# Side-chain preferences of a minibinder against an HxlR-type helix-turn-helix protein

Target (HTH hxlR-type domain-containing protein): MEAIIGPGKCPDVYDRNCPSRGILEHVTSRWGVLVLAALLDGTHRFSELRRRVMGVSEKMLAQTLQTLERDGFVLREAHPVIPPHVDYSLTPTGEDVARQVASLARWCETSLPRVEAARSVYDAQKAASHSAAALGSPGPDTGTARVRQ

Starting minibinder (63 residues): MSAEDIQEDIDAYGDYLVDLLARHDDDDRPALAREIRRQKRESLRRYPSPRLERIYRRFLRRL

In silico complex, binder last:
């Protein structure tokens, strides 16, 4: 099967068959974005990452680290000291992508008030639409159906 | 560092050992086994831990 030919140009993240889309999915995944951003601050032990990335399970963190290691973004170094541990850090390529996703995470943090304001407008409009629909309901028309009678 | 943190780090080290075995061919396994048995003896002498003992036991069974 020739994987080069697709309907669009490659690399193309809009094409579900393009390998670049798989990379995008890994680095923007629920835990991948946070792990990459955390490692910009330096080397972390597994337990340090798990504490910092609140809510991640051991299994999900291990899977995320393995995926990022396989992609060449994360370096895993085992230390057979006492007690033994493993350190995780970014490769140079991993630093490049981590800066991109950390910028996105930072934007979310600083833009939260704007997003909350937009949500409030949306929610108010939706509540007004529900009230208007309820008032226009044909249910009250059953009261005017007495007129038929 | 909490005891739970130490345990998580030991478990992650155990996962590394399993991956290490998968990357070695049959000719390398005896040397790897000797090195890991040496590490086990030294580590458990200095840090007696039932969990660390289970990690090494699990790895050596796969050899």
């Amino acid at each position: 099967m020739e994987a080069i030919i697709g309907p669009g140009k490659c690399p193309d993240v809009y094409d579900r068959n393009c390998p670049s889309r798989g990379i995008l999915e890994h680095v923007t995944s629920r835990w991948g974005v946070l792990v990459l951003a955390a490692l910009l601050d330096g080397t972390h032990r597994f337990s340090e990452l798990r504490r910092r990335v609140m809510g991640v399970s051991e299994k999900m963190l291990a899977q995320t680290l393995q995926t990022l290691e396989r992609d060449g973004f994360v370096l895993r170094e085992a230390h057979p000291v006492i007690p033994p541990h493993v350190d995780y850090s970014l490769t140079p390529t991993g630093e490049d992508v981590a800066r991109q996703v950390a910028s996105l995470a930072r934007w979310c943090e600083t833009s939260l008030p704007r997003v909350e304001a937009a949500r409030s407008v949306y929610d108010a409009q939706k509540a007004a639409s529900h009230s208007a629909a309820a008032l226009g309901s044909p249910g009250p028309d059953t009261g005017t159906a007495r007129v038929r009678q | 560092m909490s005891a739970e943190d130490i345990q998580e780090d030991i478990d992650a080290y155990g996962d590394y050992l399993v991956d290490l075995l998968a990357r070695h061919d049959d000719d390398d396994r005896p040397a790897l086994a000797r090195e890991i048995r040496r590490q086990k003896r030294e580590s458990l002498r200095r840090y007696p831990s039932p969990r660390l003992e289970r990690i090494y036991r699990r790895f050596l069974r796969r050899l």

The target site has two main parts. One is a largely basic patch, where R45, R50 and R51 surround F46 and S47, with the acidic E58 nearby. The other is a pair of strands carrying R76, A78, H85 and V86, joined by a nonpolar loop that includes P80, I82, P83 and P84. Helix 1 of the binder spans both parts, while residues in and between helices 2 and 3 meet the loop.

All structures and outcomes are computed rather than measured, with each effect inferred by comparing predicted interfaces. Each trial applies one mutation to the incumbent, the best design so far, and only improvements are carried forward.

## The target loop and the middle of helix 1

Trial 1 introduces L52I in binder helix 3, where leucine rests against target P84. For this binder, L52I is predicted to hinder binding severely. The variant has no reliable placement on the target, so its contacts cannot be assigned. Isoleucine matches leucine in size but branches closer to the backbone, which suggests that shape matters here.

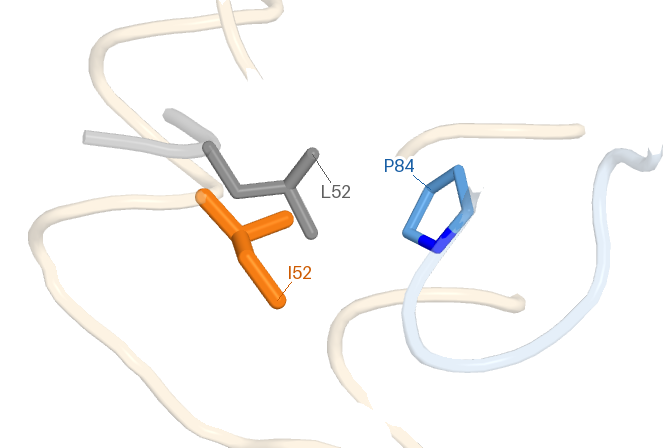
Binder L52I beside target P84, with the variant overlaid on the earlier pose; the old side chain is gray, the new one orange and target residues blue. Only one of the repeated predictions is pictured each time, with dashes for its possible hydrogen bonds; some don't hold up in repeat predictions, and the text doesn't count them.

Trial 2 tests D9A in helix 1. The aspartate lies against target R45 and H85 and hydrogen-bonds to both the backbone and side chain of S47. The mutation destabilizes the modelled complex. The binder adopts a different pose, in which A9 only grazes target P83. Alanine cannot supply these hydrogen bonds, which probably help to position the helix.

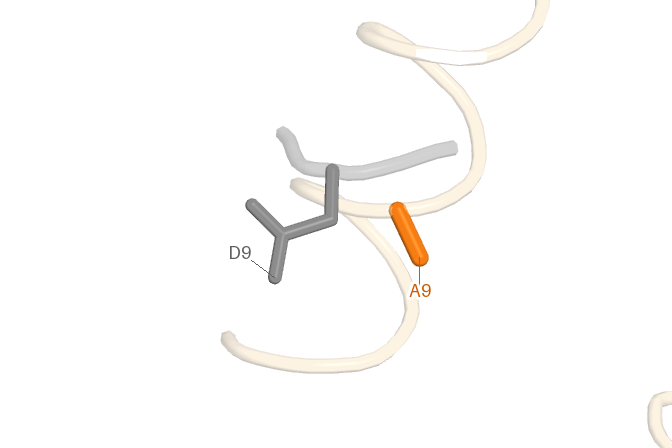
Binder D9A, with the old binder overlaid on the new pose and no target residue near enough to draw.

Trial 3 makes Y13W in helix 1, where tyrosine nestles among target A78, P80, P84, H85 and V86. Grafting Y13W onto the incumbent greatly loosens its predicted grip on the target. No dependable pose emerges. The larger indole may not fit a surface that accommodates the single ring of tyrosine.

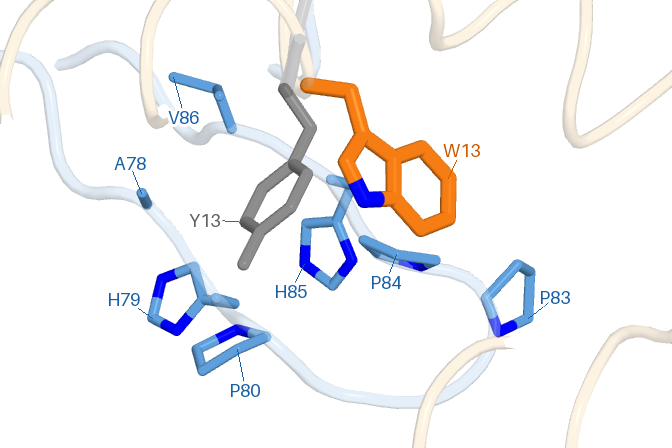
Binder Y13W overlaid on the earlier pose, among target A78, H79, P80, P83, P84, H85 and V86.

Trial 4 examines A12K, at a helix 1 alanine that touches target F46. With A12K included, the binder is expected to underperform the incumbent. Its position on the target becomes uncertain. A long cationic side chain may be crowded here, or repelled by the neighboring target arginines.

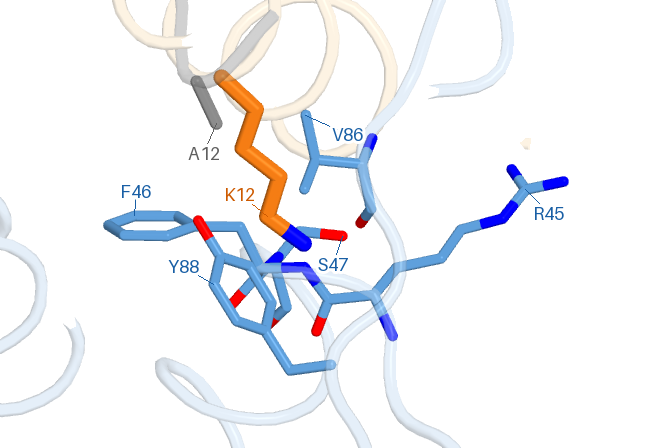
Binder A12K overlaid on the earlier pose, with target R45, F46, S47, V86 and Y88.

## Helix 3 and the N-terminal part of helix 1

Trial 5 introduces R62L near the end of helix 3, where arginine has no persistent target contact. For this binder, R62L is predicted to help binding, and it is carried forward. L62 likewise makes no lasting contact, but binder D9 gains a salt bridge to target R45. The effect appears indirect, perhaps because a less positive binder better suits the basic patch.

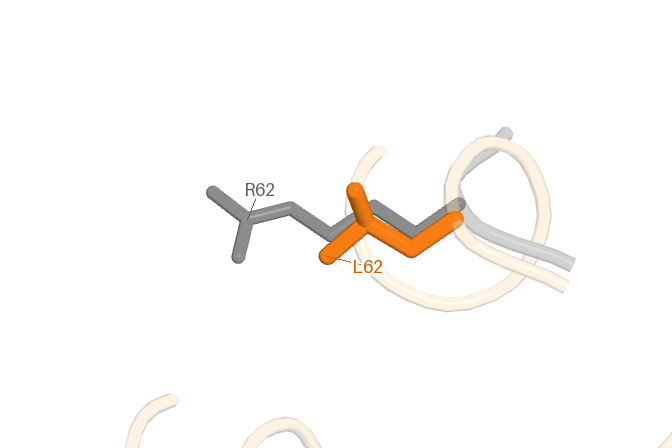
Binder R62L, with no target residue near enough to draw.

Trial 6 applies L52I to the R62L background, again replacing the leucine that meets target P84. The mutation strongly destabilizes the computed complex. As before, the binder cannot be placed with confidence. Beta-branched residues are less favorable in helices, so isoleucine may disturb helix 3 as well as the contact.

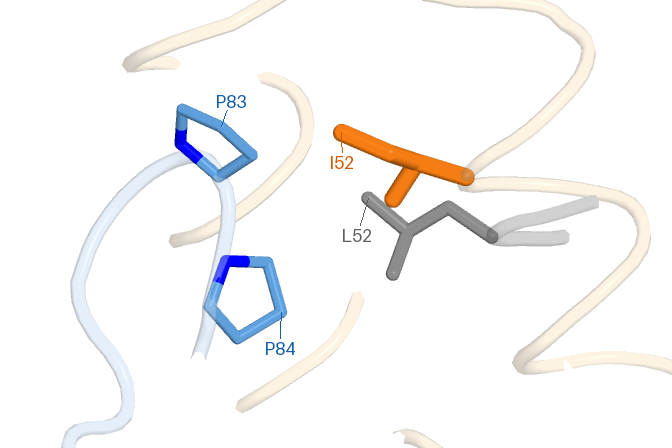
Binder L52I overlaid on the earlier pose, beside target P83 and P84.

Trial 7 tests D5F in helix 1, where aspartate touches target S47 and forms a salt bridge with R51. Adding D5F to the incumbent sharply loosens its modelled grip. F5 still lies against both residues, and binder Y13 gains contact with target H85, but the salt bridge is gone. Nonpolar bulk appears to be a poor substitute for that charge pair.

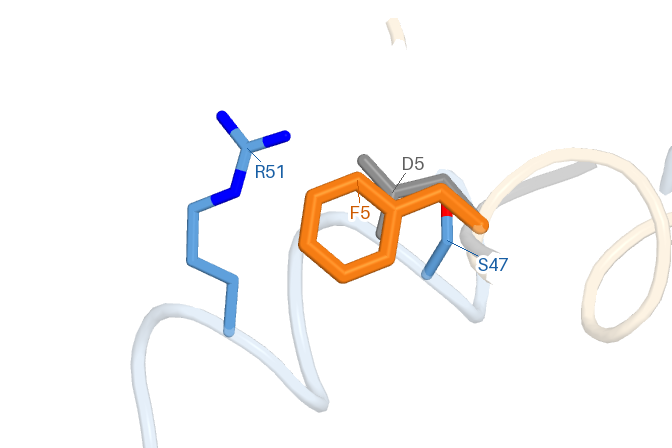
Binder D5F with target S47 and R51.

Trial 8 makes L52F, exchanging the leucine against target P84 for an aromatic residue. As long as L52F is present, the binder is expected to fall far short of the incumbent. No trustworthy pose is obtained. Aromatic rings often stack well on proline, but this one may be too large or rigid for the space.

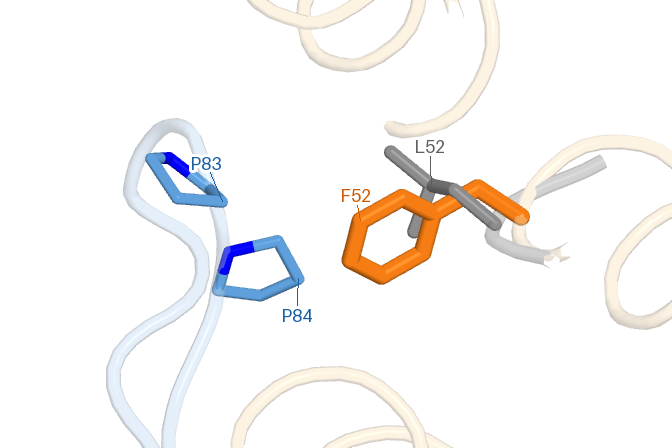
Binder L52F overlaid on the earlier pose, beside target P83 and P84.

Trial 9 examines L52D, which puts a carboxylate in place of the same leucine at target P84. L52D is predicted to hinder binding severely. The bound arrangement is again unresolved. A short, charged side chain is unlikely to replace nonpolar packing, and the three substitutions together suggest a need for both the shape and the hydrophobicity of leucine.

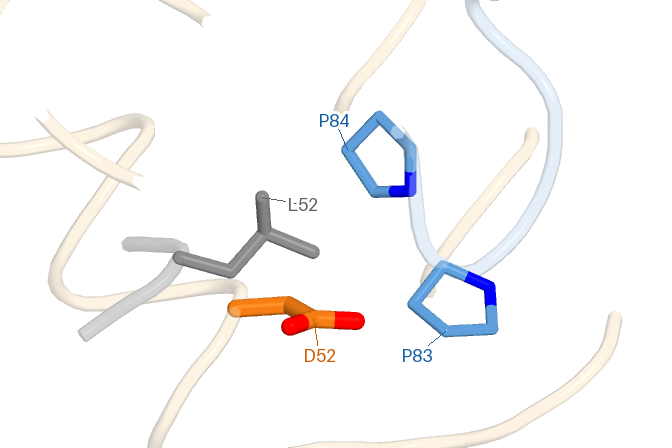
Binder L52D overlaid on the earlier pose, beside target P83 and P84.

Trial 10 introduces Q7D, at a helix 1 glutamine with no consistent target contact. The mutation stabilizes the predicted complex and joins R62L in the incumbent. D7 does not engage the target consistently either, so contacts do not explain the gain. Longer-range attraction to the basic patch is one possibility.

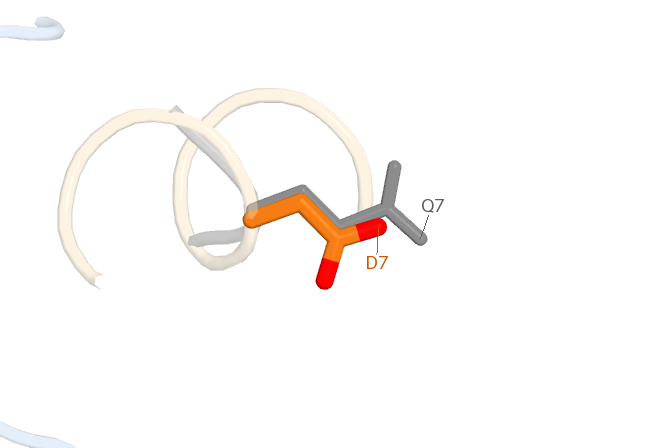
Binder Q7D, with no target residue near enough to draw.

## Helix 2 beside target P80

Trial 11 tests Q39F in helix 2, where glutamine only brushes target P80. Grafting Q39F onto the incumbent greatly weakens its computed grip. The variant finds no well-defined pose. The ring may crowd the target loop or disrupt packing within the binder.

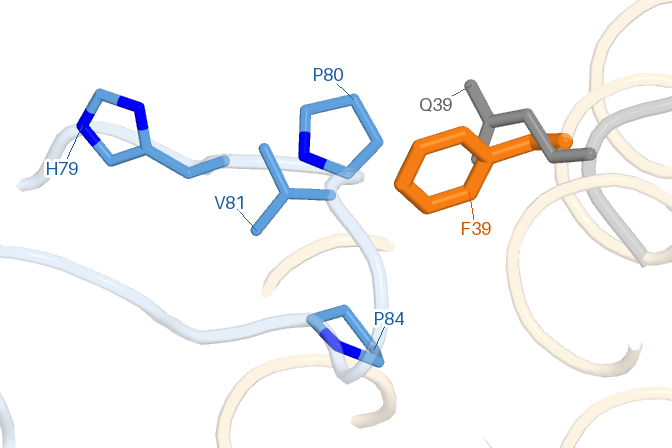
Binder Q39F overlaid on the earlier pose, with target H79, P80, V81 and P84.

Trial 12 makes Q39V, replacing the same glutamine at the edge of target P80. With Q39V included, the binder is expected to track the incumbent closely, and the mutation is not kept. V39 sits more fully against P80. A compact nonpolar residue thus seems tolerated, although the closer contact brings no evident benefit.

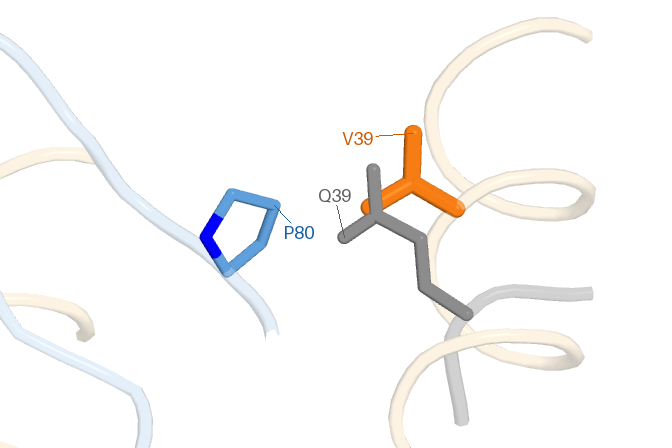
Binder Q39V with target P80.

## Helix 1 beside target F46 and S47

Trial 13 examines A12D, at an alanine that now touches both target F46 and V86. For this binder, A12D is predicted to be roughly binding-neutral, so alanine stays. D12 lies against target F46 and Y88 and hydrogen-bonds to Y88. Elsewhere, binder Y16 gains contact with target V86, while binder D19 loses its packing against target R76. These changes may cancel, and the contrast with lysine suggests that length or positive charge is the obstacle here, rather than polarity.

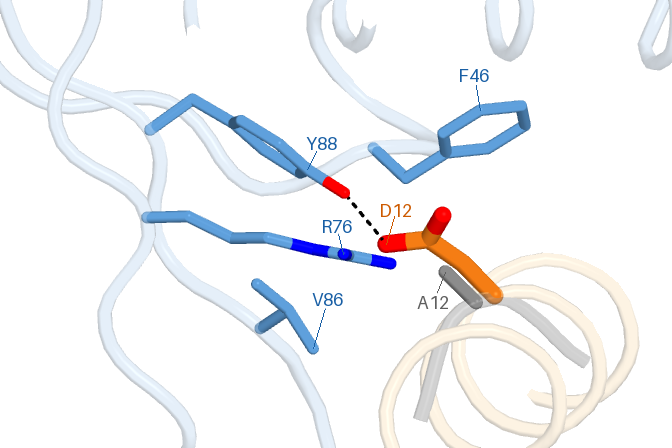
Binder A12D with target F46, R76, V86 and Y88.

Trial 14 introduces D9N. In the incumbent, D9 contacts target R45 and H85, forms a salt bridge with R45 and hydrogen-bonds to S47. The mutation destabilizes the modelled complex. N9 keeps the S47 hydrogen bonds and the H85 contact, and binder Q39 settles against target P80, but the interactions of position 9 with R45 disappear. Because asparagine is nearly the same shape as aspartate, the missing charge is the likely cause.

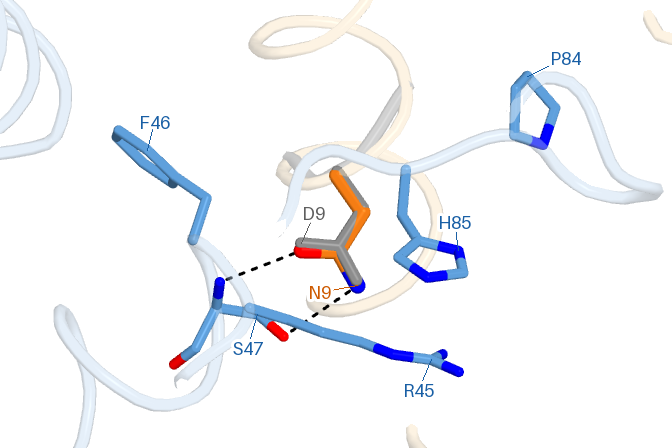
Binder D9N with target R45, F46, S47, P84 and H85.

Trial 15 tests E8D. The glutamate touches target F46, R50 and E58, pairing with R50 while lying near the like charge of E58. Adding E8D to the incumbent improves its predicted grip, and the mutation is retained. D8 preserves the R50 salt bridge and rests against target F46 and S47. It no longer presses on E58, although their charges remain close, so the shorter side chain may fit more snugly and ease some repulsion.

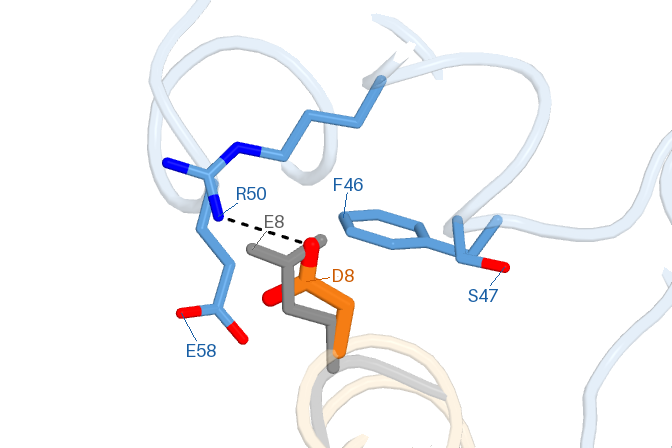
Binder E8D with target F46, S47, R50 and E58.

## Helix 2 and the proline-rich loop

Trial 16 applies Q39F to the incumbent that now carries E8D, in which the glutamine still just reaches target P80. As long as Q39F is present, the binder is expected to underperform the incumbent by a wide margin. Once more there is no reliable pose. Since valine is tolerated, the bulk of the ring is a likelier cause than the loss of the amide.

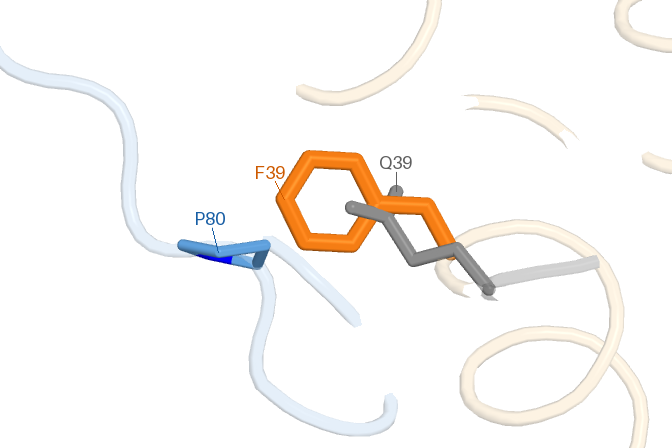
Binder Q39F overlaid on the earlier pose, beside target P80.

Trial 17 makes E42L in helix 2, where glutamate has only a glancing contact with target I82. E42L is predicted to hinder binding severely. The contact of L42 with I82 is just as slight, while binder Y47 gains packing against I82 and binder M1 loses it against target R45. These shifts do not readily explain so large an effect, though the lost negative charge may contribute.

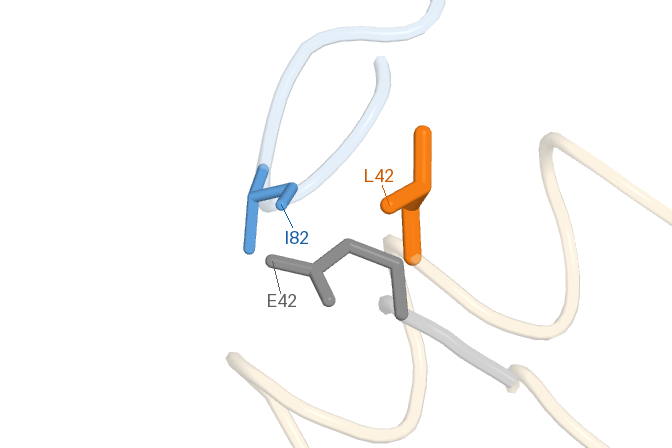
Binder E42L with target I82.

## The complete interface

The best design combines Q7D, E8D and R62L. It is predicted to bind far better than the starting design, and its interface is modelled with confidence.

Final sequence: MSAEDIDDDIDAYGDYLVDLLARHDDDDRPALAREIRRQKRESLRRYPSPRLERIYRRFLRLL

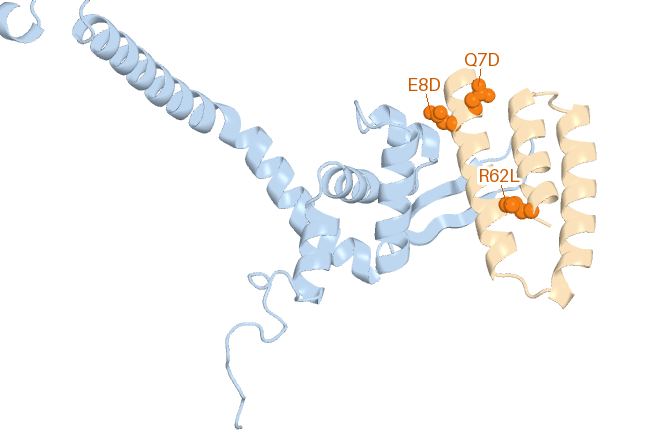
The whole final complex, with the target pale blue, the binder pale orange and the side chains that differ from the start (D7, D8 and L62) as orange spheres.

At the basic patch, the predictions favor short acidic side chains on helix 1: binder D5 paired with target R51, D8 with R50, and D9 with R45 and the hydrogen-bonding groups of S47. Along the target strands and loop, they favor closely fitted packing, with tyrosine at binder position 13 and leucine at position 52 against target P84. Binder position 12, beside target F46, suits a small residue such as alanine or aspartate, and position 39 accepts glutamine or valine. Outside the direct contacts, binder D7 and L62 are preferred, possibly because each makes the net charge more negative.

The predictions disfavor the tested neutral replacements of the binder's acids at positions 5, 9 and 42, as well as lysine at 12, tryptophan at 13 and phenylalanine at 39. At position 52, they disfavor aspartate, phenylalanine and even the closely related isoleucine.